# Editing an antibody Fv against the PCI domain of COP9 signalosome subunit 9

The target was the PCI domain of COP9 signalosome complex subunit 9 from Eremothecium gossypii. Its site was a largely helical surface with adjoining loops, mixing acidic and aromatic side chains with an arginine.

Target sequence: EVLHAVLDPKAVHFKQFWLSSVDRDESELLEVLCFGNYGDLNAIQSCEEWKDAIESKLRTLTLLGLCEVPSELEYDQAMASCCIPDDVILEQRMVELQAQVHFQLDSVGRRIKVLR

Starting Fv: VH: QVQLQESGPELVKPGASVKISCKASGYDFTNYKMSWVKQSNGKSLEWIGIIYISEDAANYNQKFKGKATLTVDQASSTAYMQLNSLTSEDSAVYYCVRGPRFSLDFEYWGQGTTLTVSS VL: DIVLTQSPSSIYASLGERVTLTCKASQDVSNYVNWFQQKPGKSPKTLIYRTNNLQDGVPSRFSGGGSGQDYSLTISSLEFEDIGIYYCLQDKKWSLTFGGGTRLEIK

Predicted structure:
């Protein structure tokens, strides 16, 4: 159930899974998904076979978190926070988030303008 | 230096409520979790619940749901536990215990608050 | 809830002796076991987390071990300051639970 949500690129809300979790391995993953960011990936010590999917989900969730407060986000900040090496990859991930956040990409100025 | 200073001893009557405080100093309060633990005389320790301070979100032992309410005031670096509908069975020492944000490790314990419920 | 049983309830041992305390869980807790020491008149202090990791500042004479349902805390050479009650806790499953404690005293 939780792992299906991790694999689903549109799933970005994990708090209900966290509230219902009983097992430390699952709740450890969910604490990071709900309350952490990409920099907290190493706090997840279980679910090794799903590591790539968990890492990708954390990048997505971290990008969403970066968009919550500022009206503008620099590519360098987003790329450093999420360990994304390429502007194109960053832009692809932002496009995947269109259902969750409204934004404009300034590829020349390398900024993400958060509209709401 | 990390310190967890709990409020002083409480003597209360059955049916009342009490709010125990735990003031943290010497570290970044919001980057940690706070558990609460009950110690009854001659009995083992009981975990009451844990609060994720930055998120203001608590998880409770089912035994203490409805009995205990965990809150935080981030501005004053203080965690609170309110106990309701007190009975003599609530007489105990109550500890706040700091843990890392993404671990259930019980790193540092407060000095304890003695609660006595008597008629 | 997972029940943790600590045996024996009391240990009397001599200075320098090797002491082993046990903690048995009612089900597999996958090494999610922690140990605490409570000296007379003091708050508990965390000694070991995740079965065998020493908390910062804990002397190296303390060690932990075990797996599945059976866990132990060993003091390789007992010192006078080790007097107190030792508790185990499982954090494998919510709600977290403590053992009943083992009292350690010097002969």
């Amino acid at each position: 159930e939780v792992l299906h949500a991790v694999l689903d690129p549109k799933a970005v809300h994990f708090k209900q899974f966290w509230l219902s979790s009983v097992d430390r391995d699952e709740s450890e993953l969910l604490e990071v998904l709900c309350f952490g960011n990409y920099g907290d990936l190493n706090a997840i010590q279980s679910c090794e076979e799903w590591k790539d999917a968990i890492e990708s989900k954390l990048r997505t969730l971290t990008l969403l978190g970066l968009c919550e407060v500022p009206s503008e986000l620099e590519y360098d900040q987003a790329m450093a926070s999420c360990c994304i090496p390429d502007d194109v990859i960053l832009e692809q991930r932002m496009v995947e988030l269109q259902a969750q956040v409204h934004f404009q990409l300034d590829s020349v100025g390398r900024r993400i303008k958060v509209l709401r | 230096q990390v310190q967890l200073q709990e409020s002083g001893p409480e003597l209360v009557k059955p049916g009342a409520s009490v709010k125990i405080s735990c003031k943290a100093s010497g570290y970044d309060f919001t980057n940690y979790k706070m558990s609460w633990v009950k110690q009854s005389n001659g009995k083992s320790l009981e975990w009451i619940g844990i609060i994720y301070i930055s998120e203001d979100a608590a998880n409770y032992n089912q035994k203490f749901k409805g009995k205990a309410t965990l809150t935080v005031d981030q501005a004053s670096s203080t965690a609170y536990m309110q106990l309701n509908s007190l009975t003599s069975e609530d007489s105990a020492v109550y500890y706040c215990v700091r843990g890392p944000r993404f671990s259930l490790d019980f790193e540092y314990w407060g000095q304890g608050t003695t609660l006595t419920v008597s008629s | 809830d997972i029940v943790l049983t600590q045996s024996p309830s009391s240990i009397y041992a001599s200075l320098g002796e090797r002491v082993t305390l046990t903690c048995k869980a009612s089900q597999d807790v996958s090494n999610y076991v922690n140990w605490f020491q409570q000296k007379p008149g003091k708050s508990p202090k965390t000694l070991i987390y995740r079965t065998n990791n020493l908390q910062d500042g804990v002397p190296s004479r303390f060690s932990g071990g075990g797996s599945g349902q059976d866990y132990s805390l060993t003091i390789s050479s007992l010192e006078f300051e080790d007097i107190g009650i030792y508790y185990c806790l499982q954090d494998k499953k919510w709600s977290l639970t403590f053992g009943g404690g083992t009292r350690l005293e010097i002969k």

Residues are numbered sequentially along each chain rather than by an antibody scheme. Binder residues carry VH or VL, and those without a chain label belong to the target. All structures and binding effects here were computed, not measured. Each step edited the best design so far, the incumbent, and was compared with it.

## Step 1: VH Y52R

VH Y52, in CDR-H2, lay against W18 and E31 and hydrogen-bonded to E31. Carrying VH Y52R, the Fv was predicted to be a stronger binder than the starting design, and it became the incumbent.

The arginine formed a salt bridge with E31 and rested on W18 and F35. Elsewhere, VH A57 eased off W18 and VL W94 lost a hydrogen bond to S27. Arginine probably suited this spot because it can pair with a carboxylate while lying against aromatic rings.

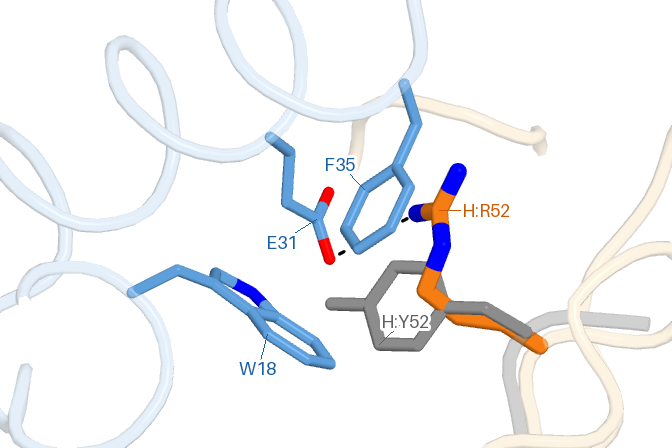
VH Y52R beside W18, E31 and F35, with the old side chain gray, the new one orange and target residues blue. The close-ups each come from a single predicted structure, whose polar contacts are dashed; the text follows the consensus of the predictions, so the two can differ.

## Step 2: VH L104Y

VH L104, in CDR-H3, leaned on R24. Given VH L104Y, the variant was expected to roughly equal the incumbent in binding, so leucine stayed.

The tyrosine kept R24, reached S27, E28 and E31, and hydrogen-bonded to E31, while VH D105 gained a salt bridge with R24. The contacts do not explain why this wider footprint brought no gain.

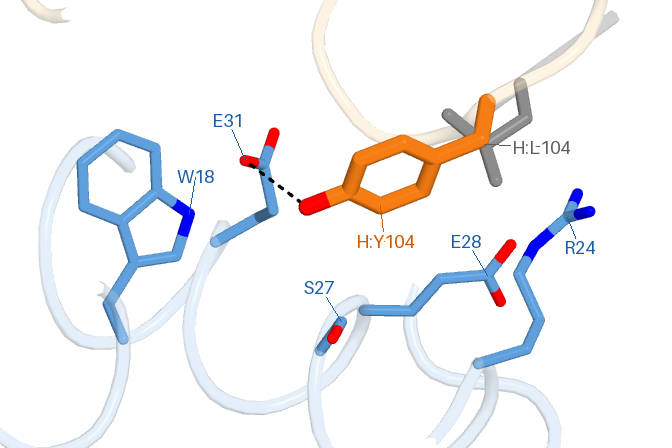
VH L104Y with W18, R24, S27, E28 and E31.

## Step 3: VH F102R

VH F102, in CDR-H3, nestled among E31, V32, F35, G36, D40 and A43. VH F102R came out as a heavy loser for predicted binding and was dropped.

The variant could not be placed reliably on the target. Although acids lined this patch, its nonpolar surface probably needed a flat, greasy ring, and burying a charge there would be costly.

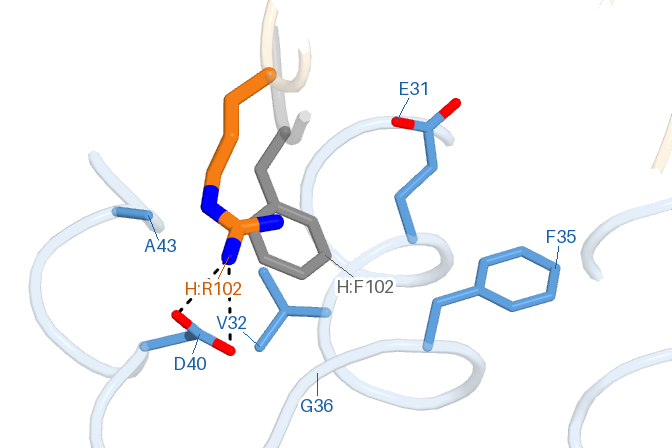
VH F102R with E31, V32, F35, G36, D40 and A43.

## Step 4: VH R52I, VH A57K and VL D91I

In CDR-H2, VH R52 bridged to E31 and lay on W18 and F35, while VH A57 only grazed W18. VL D91, in CDR-L3, paired with R24. When the three edits were introduced, modelled binding declined sharply, and the incumbent stood.

No dependable pose emerged. Giving up salt bridges on both chains was a plausible cause, but the loss could not be assigned to any one edit.

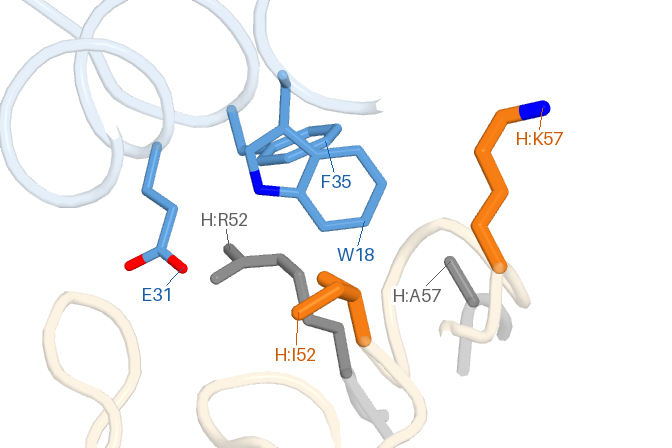
VH R52I and VH A57K near W18, E31 and F35.

## Step 5: VH S103V, VH L104F and VL Y32M

VH S103 brushed R24 and E31, and VH L104 rested on R24. VL Y32, in CDR-L1, lay against R24 and D25 and hydrogen-bonded to D25. The computed binding verdict on this trio was that it worsened, and none was kept.

The valine touched A43 and made a backbone hydrogen bond to R24, the phenylalanine hardly met R24, and the methionine held R24 but not D25. VH D105 gained a salt bridge, but those from VH K33 to E31, VL D91 to R24 and VL K92 to D23 broke. VH K33 also ended up near the like-charged R24. The edits together seem to have upset the charge network.

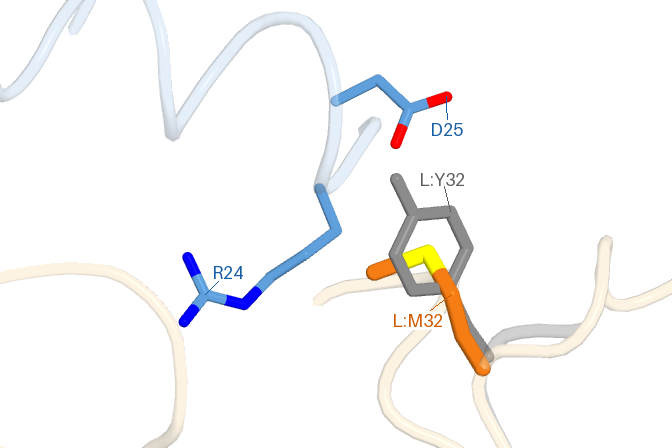
VL Y32M beside R24 and D25.

## Step 6: VL W94Y

VL W94, in CDR-L3, sat on V22 and shared a backbone-to-backbone hydrogen bond with it. With VL W94Y, the Fv was probably a stronger binder by prediction, and it took over as incumbent.

Tyrosine made the same contacts, so they do not account for the gain. The smaller ring may simply have fitted more easily beside this target loop.

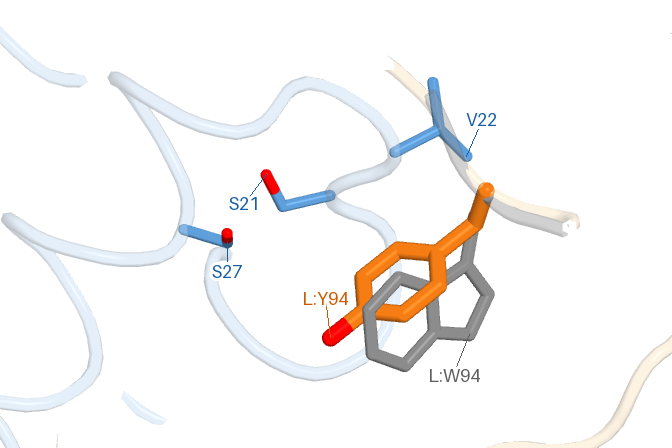
VL W94Y with S21, V22 and S27.

## Step 7: VH A57L, VL K93I and VL L96P

VH A57 skimmed W18. In CDR-L3, VL K93 only brushed V22 and D23, and VL L96 had no lasting contact with the target. Given these edits, the variant was expected to surpass the incumbent in binding, and all three were carried forward.

VH L57 settled onto W18 and F35, while the new VL residues remained as peripheral as the old. VH S103 now touched E28, and VH L104 gained a backbone hydrogen bond to R24. Leucine covering the aromatic pair was an appealing explanation, but it was never tested alone, and the VL edits might have helped by shaping their loop.

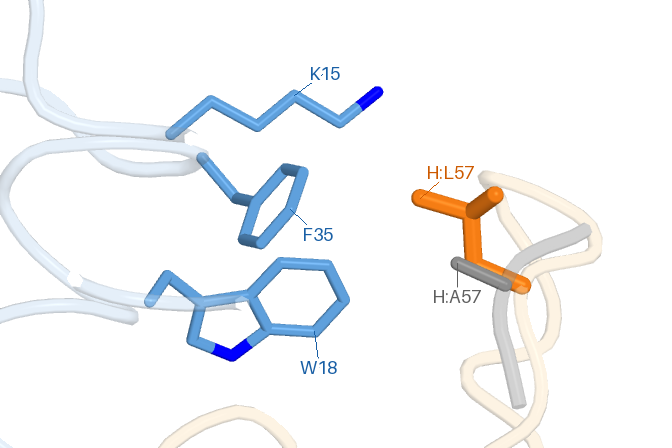
VH A57L with K15, W18 and F35.

## Step 8: VH R52Y

VH R52 still paired with E31 and lay across W18 and F35. Restoring the original tyrosine with VH R52Y made a big loser for predicted binding, so arginine remained.

Tyrosine touched the same residues but offered E31 a hydrogen bond in place of the salt bridge. VH L104 left R24, VH S103 traded E28 for a backbone hydrogen bond to R24, and like charges drew close: VH K33 to R24 and VH D105 to E31. Together with step 1, this suggested that the positive charge mattered, perhaps also by keeping neighbouring loops aligned.

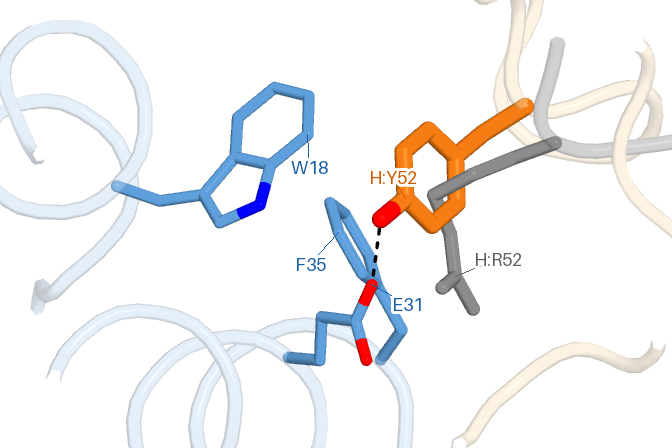
VH R52Y beside W18, E31 and F35.

## Step 9: VH F102G, VL D91Y and VL I93V

VH F102 filled the patch around V32, F35 and A43, VL D91 bridged to R24, and VL I93 lightly touched V22 and D23. With these edits introduced, predicted binding fell steeply, and the variant was discarded.

Its position on the target was too uncertain to read contacts from. Removing the VH F102 ring was a likely contributor, given step 3, though the VL edits could have shared the blame.

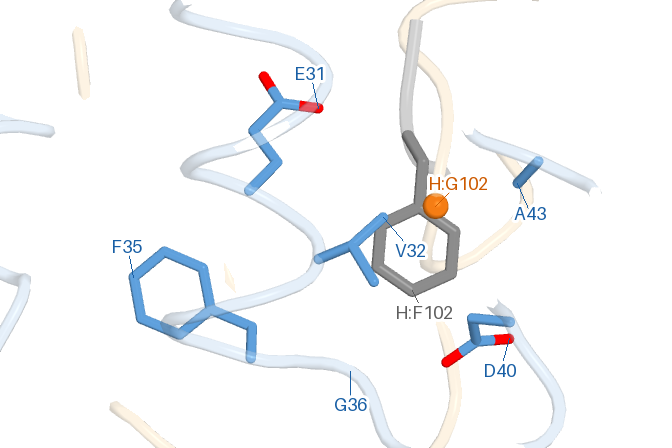
VH F102G with E31, V32, F35, G36, D40 and A43.

## Step 10: VL D91S

VL D91 formed a salt bridge with R24. The modelled binding verdict on VL D91S was steady, which left the incumbent in place.

Serine sat against R24 and hydrogen-bonded to it, while VH S103 slipped off E28. A small polar partner apparently sufficed, so losing this charge was unlikely by itself to explain steps 4 and 9, which also put bulkier side chains here.

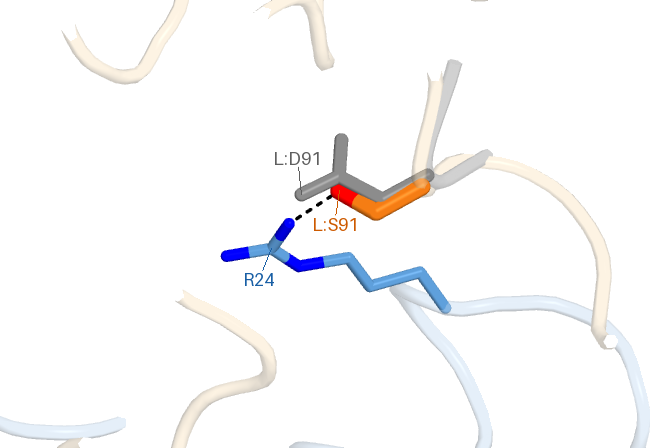
VL D91S beside R24.

## Step 11: VH S103D

VH S103 rested against E28. Carrying VH S103D, the Fv was predicted to be a weaker binder than the incumbent, and serine was retained.

The aspartate gained a salt bridge with R24 and a backbone hydrogen bond to E31, but sat close to the negative E28, and VH L104 lost its hold on R24. Repulsion and the lost packing probably outweighed the new ion pair.

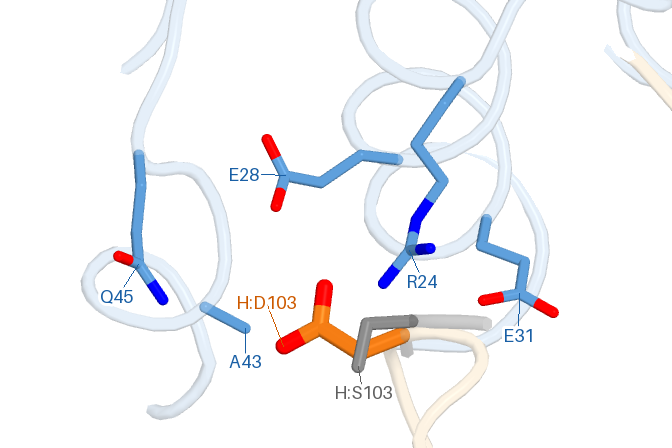
VH S103D with R24, E28, E31, A43 and Q45.

## Step 12: VH S103D, VL Y32F and VL K92E

VH S103 touched E28, and VL Y32 lay on R24 and D25, hydrogen-bonding to the latter. VL K92, in CDR-L3, bridged to D23 and D25 and made a backbone hydrogen bond with R24. Given this set, the variant was expected to fall far short of the incumbent in binding, and it was set aside.

No trustworthy pose was found. The drop exceeded that from VH S103D alone, implicating the VL edits jointly. Glutamate would face acidic residues, and phenylalanine lacks the hydroxyl that could bond to D25.

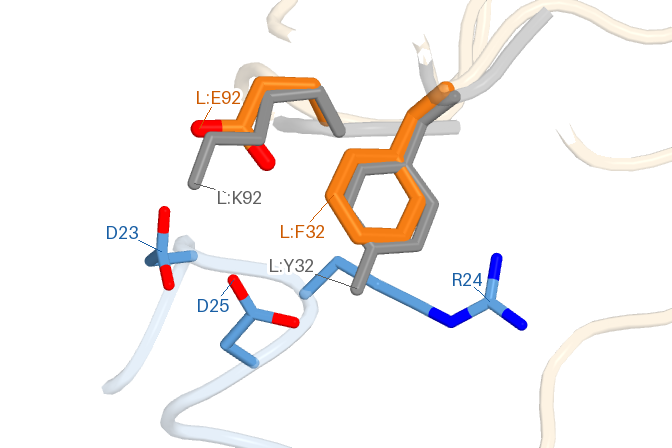
VL K92E and VL Y32F with D23, R24 and D25, the variant laid onto the earlier design's pose.

## Step 13: VH D105Q

VH D105, in CDR-H3, had a salt bridge with R24 in the incumbent. VH D105Q was about neutral for predicted binding and was not adopted.

Glutamine made no consistent contact with the target. The bridge seemed dispensable, perhaps because R24 had other partners, including VL D91.

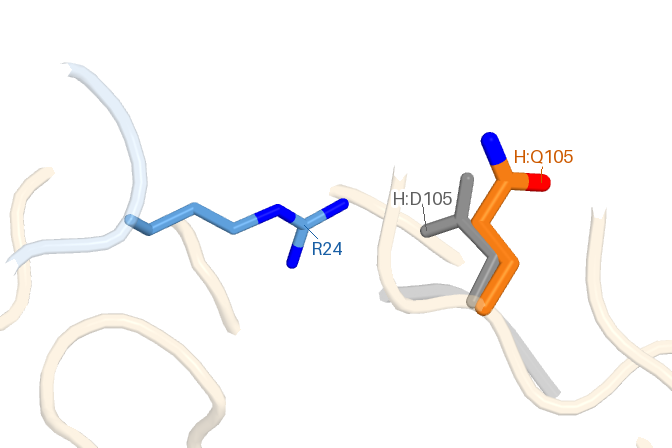
VH D105Q near R24.

## Step 14: VH D105N

This edit replaced the same partner of R24, VH D105, with its matching amide. When VH D105N was introduced, computed binding held roughly steady, and the incumbent was unchanged.

Asparagine hydrogen-bonded to R24. A salt bridge, a hydrogen bond and no contact all fared alike, suggesting that this position contributed little.

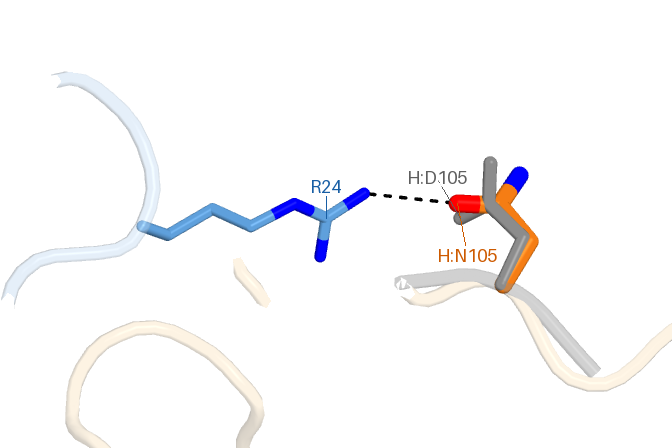
VH D105N beside R24.

## The resulting design

The best design came from step 7 and carried VH Y52R, VH A57L, VL K93I, VL W94Y and VL L96P. It was predicted to bind far better than the starting Fv, with moderate confidence in the modelled interface.

Final Fv: VH: QVQLQESGPELVKPGASVKISCKASGYDFTNYKMSWVKQSNGKSLEWIGIIRISEDLANYNQKFKGKATLTVDQASSTAYMQLNSLTSEDSAVYYCVRGPRFSLDFEYWGQGTTLTVSS VL: DIVLTQSPSSIYASLGERVTLTCKASQDVSNYVNWFQQKPGKSPKTLIYRTNNLQDGVPSRFSGGGSGQDYSLTISSLEFEDIGIYYCLQDKIYSPTFGGGTRLEIK

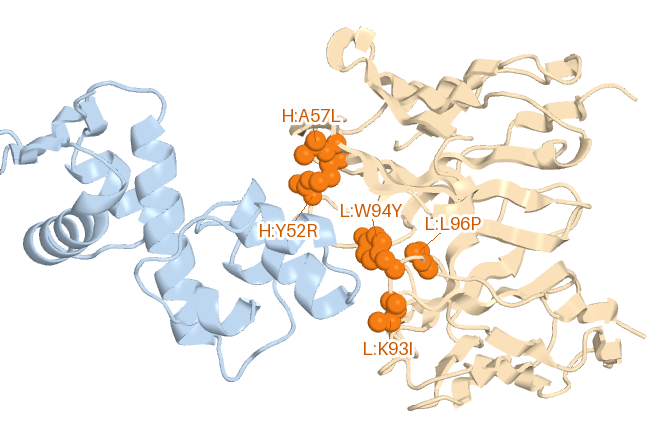
The whole final complex, with the target pale blue, the binder pale orange and side chains that differ from the start as orange spheres.

## What this target wants from a binder

The predictions favored an aromatic ring at VH 102, against V32, F35 and A43, and arginine at VH 52, joining VH K33 in pairing with E31. Leucine at VH 57 covered W18 and F35, though its support came only from a combined edit. On the VL side, they favored tyrosine over tryptophan at VL 94 beside V22. The best design also kept VL K92 facing D23 and D25, and VL Y32 bonding to D25, neither of which was tested alone.

Around R24 the models were more tolerant, accepting serine at VL 91, tyrosine at VH 104 or an amide at VH 105 without a clear gain. They disfavored arginine in place of VH F102, loss of the VH R52 charge, and an acid at VH 103 beside E28. Extra contacts, even a new salt bridge, did not reliably improve predicted binding.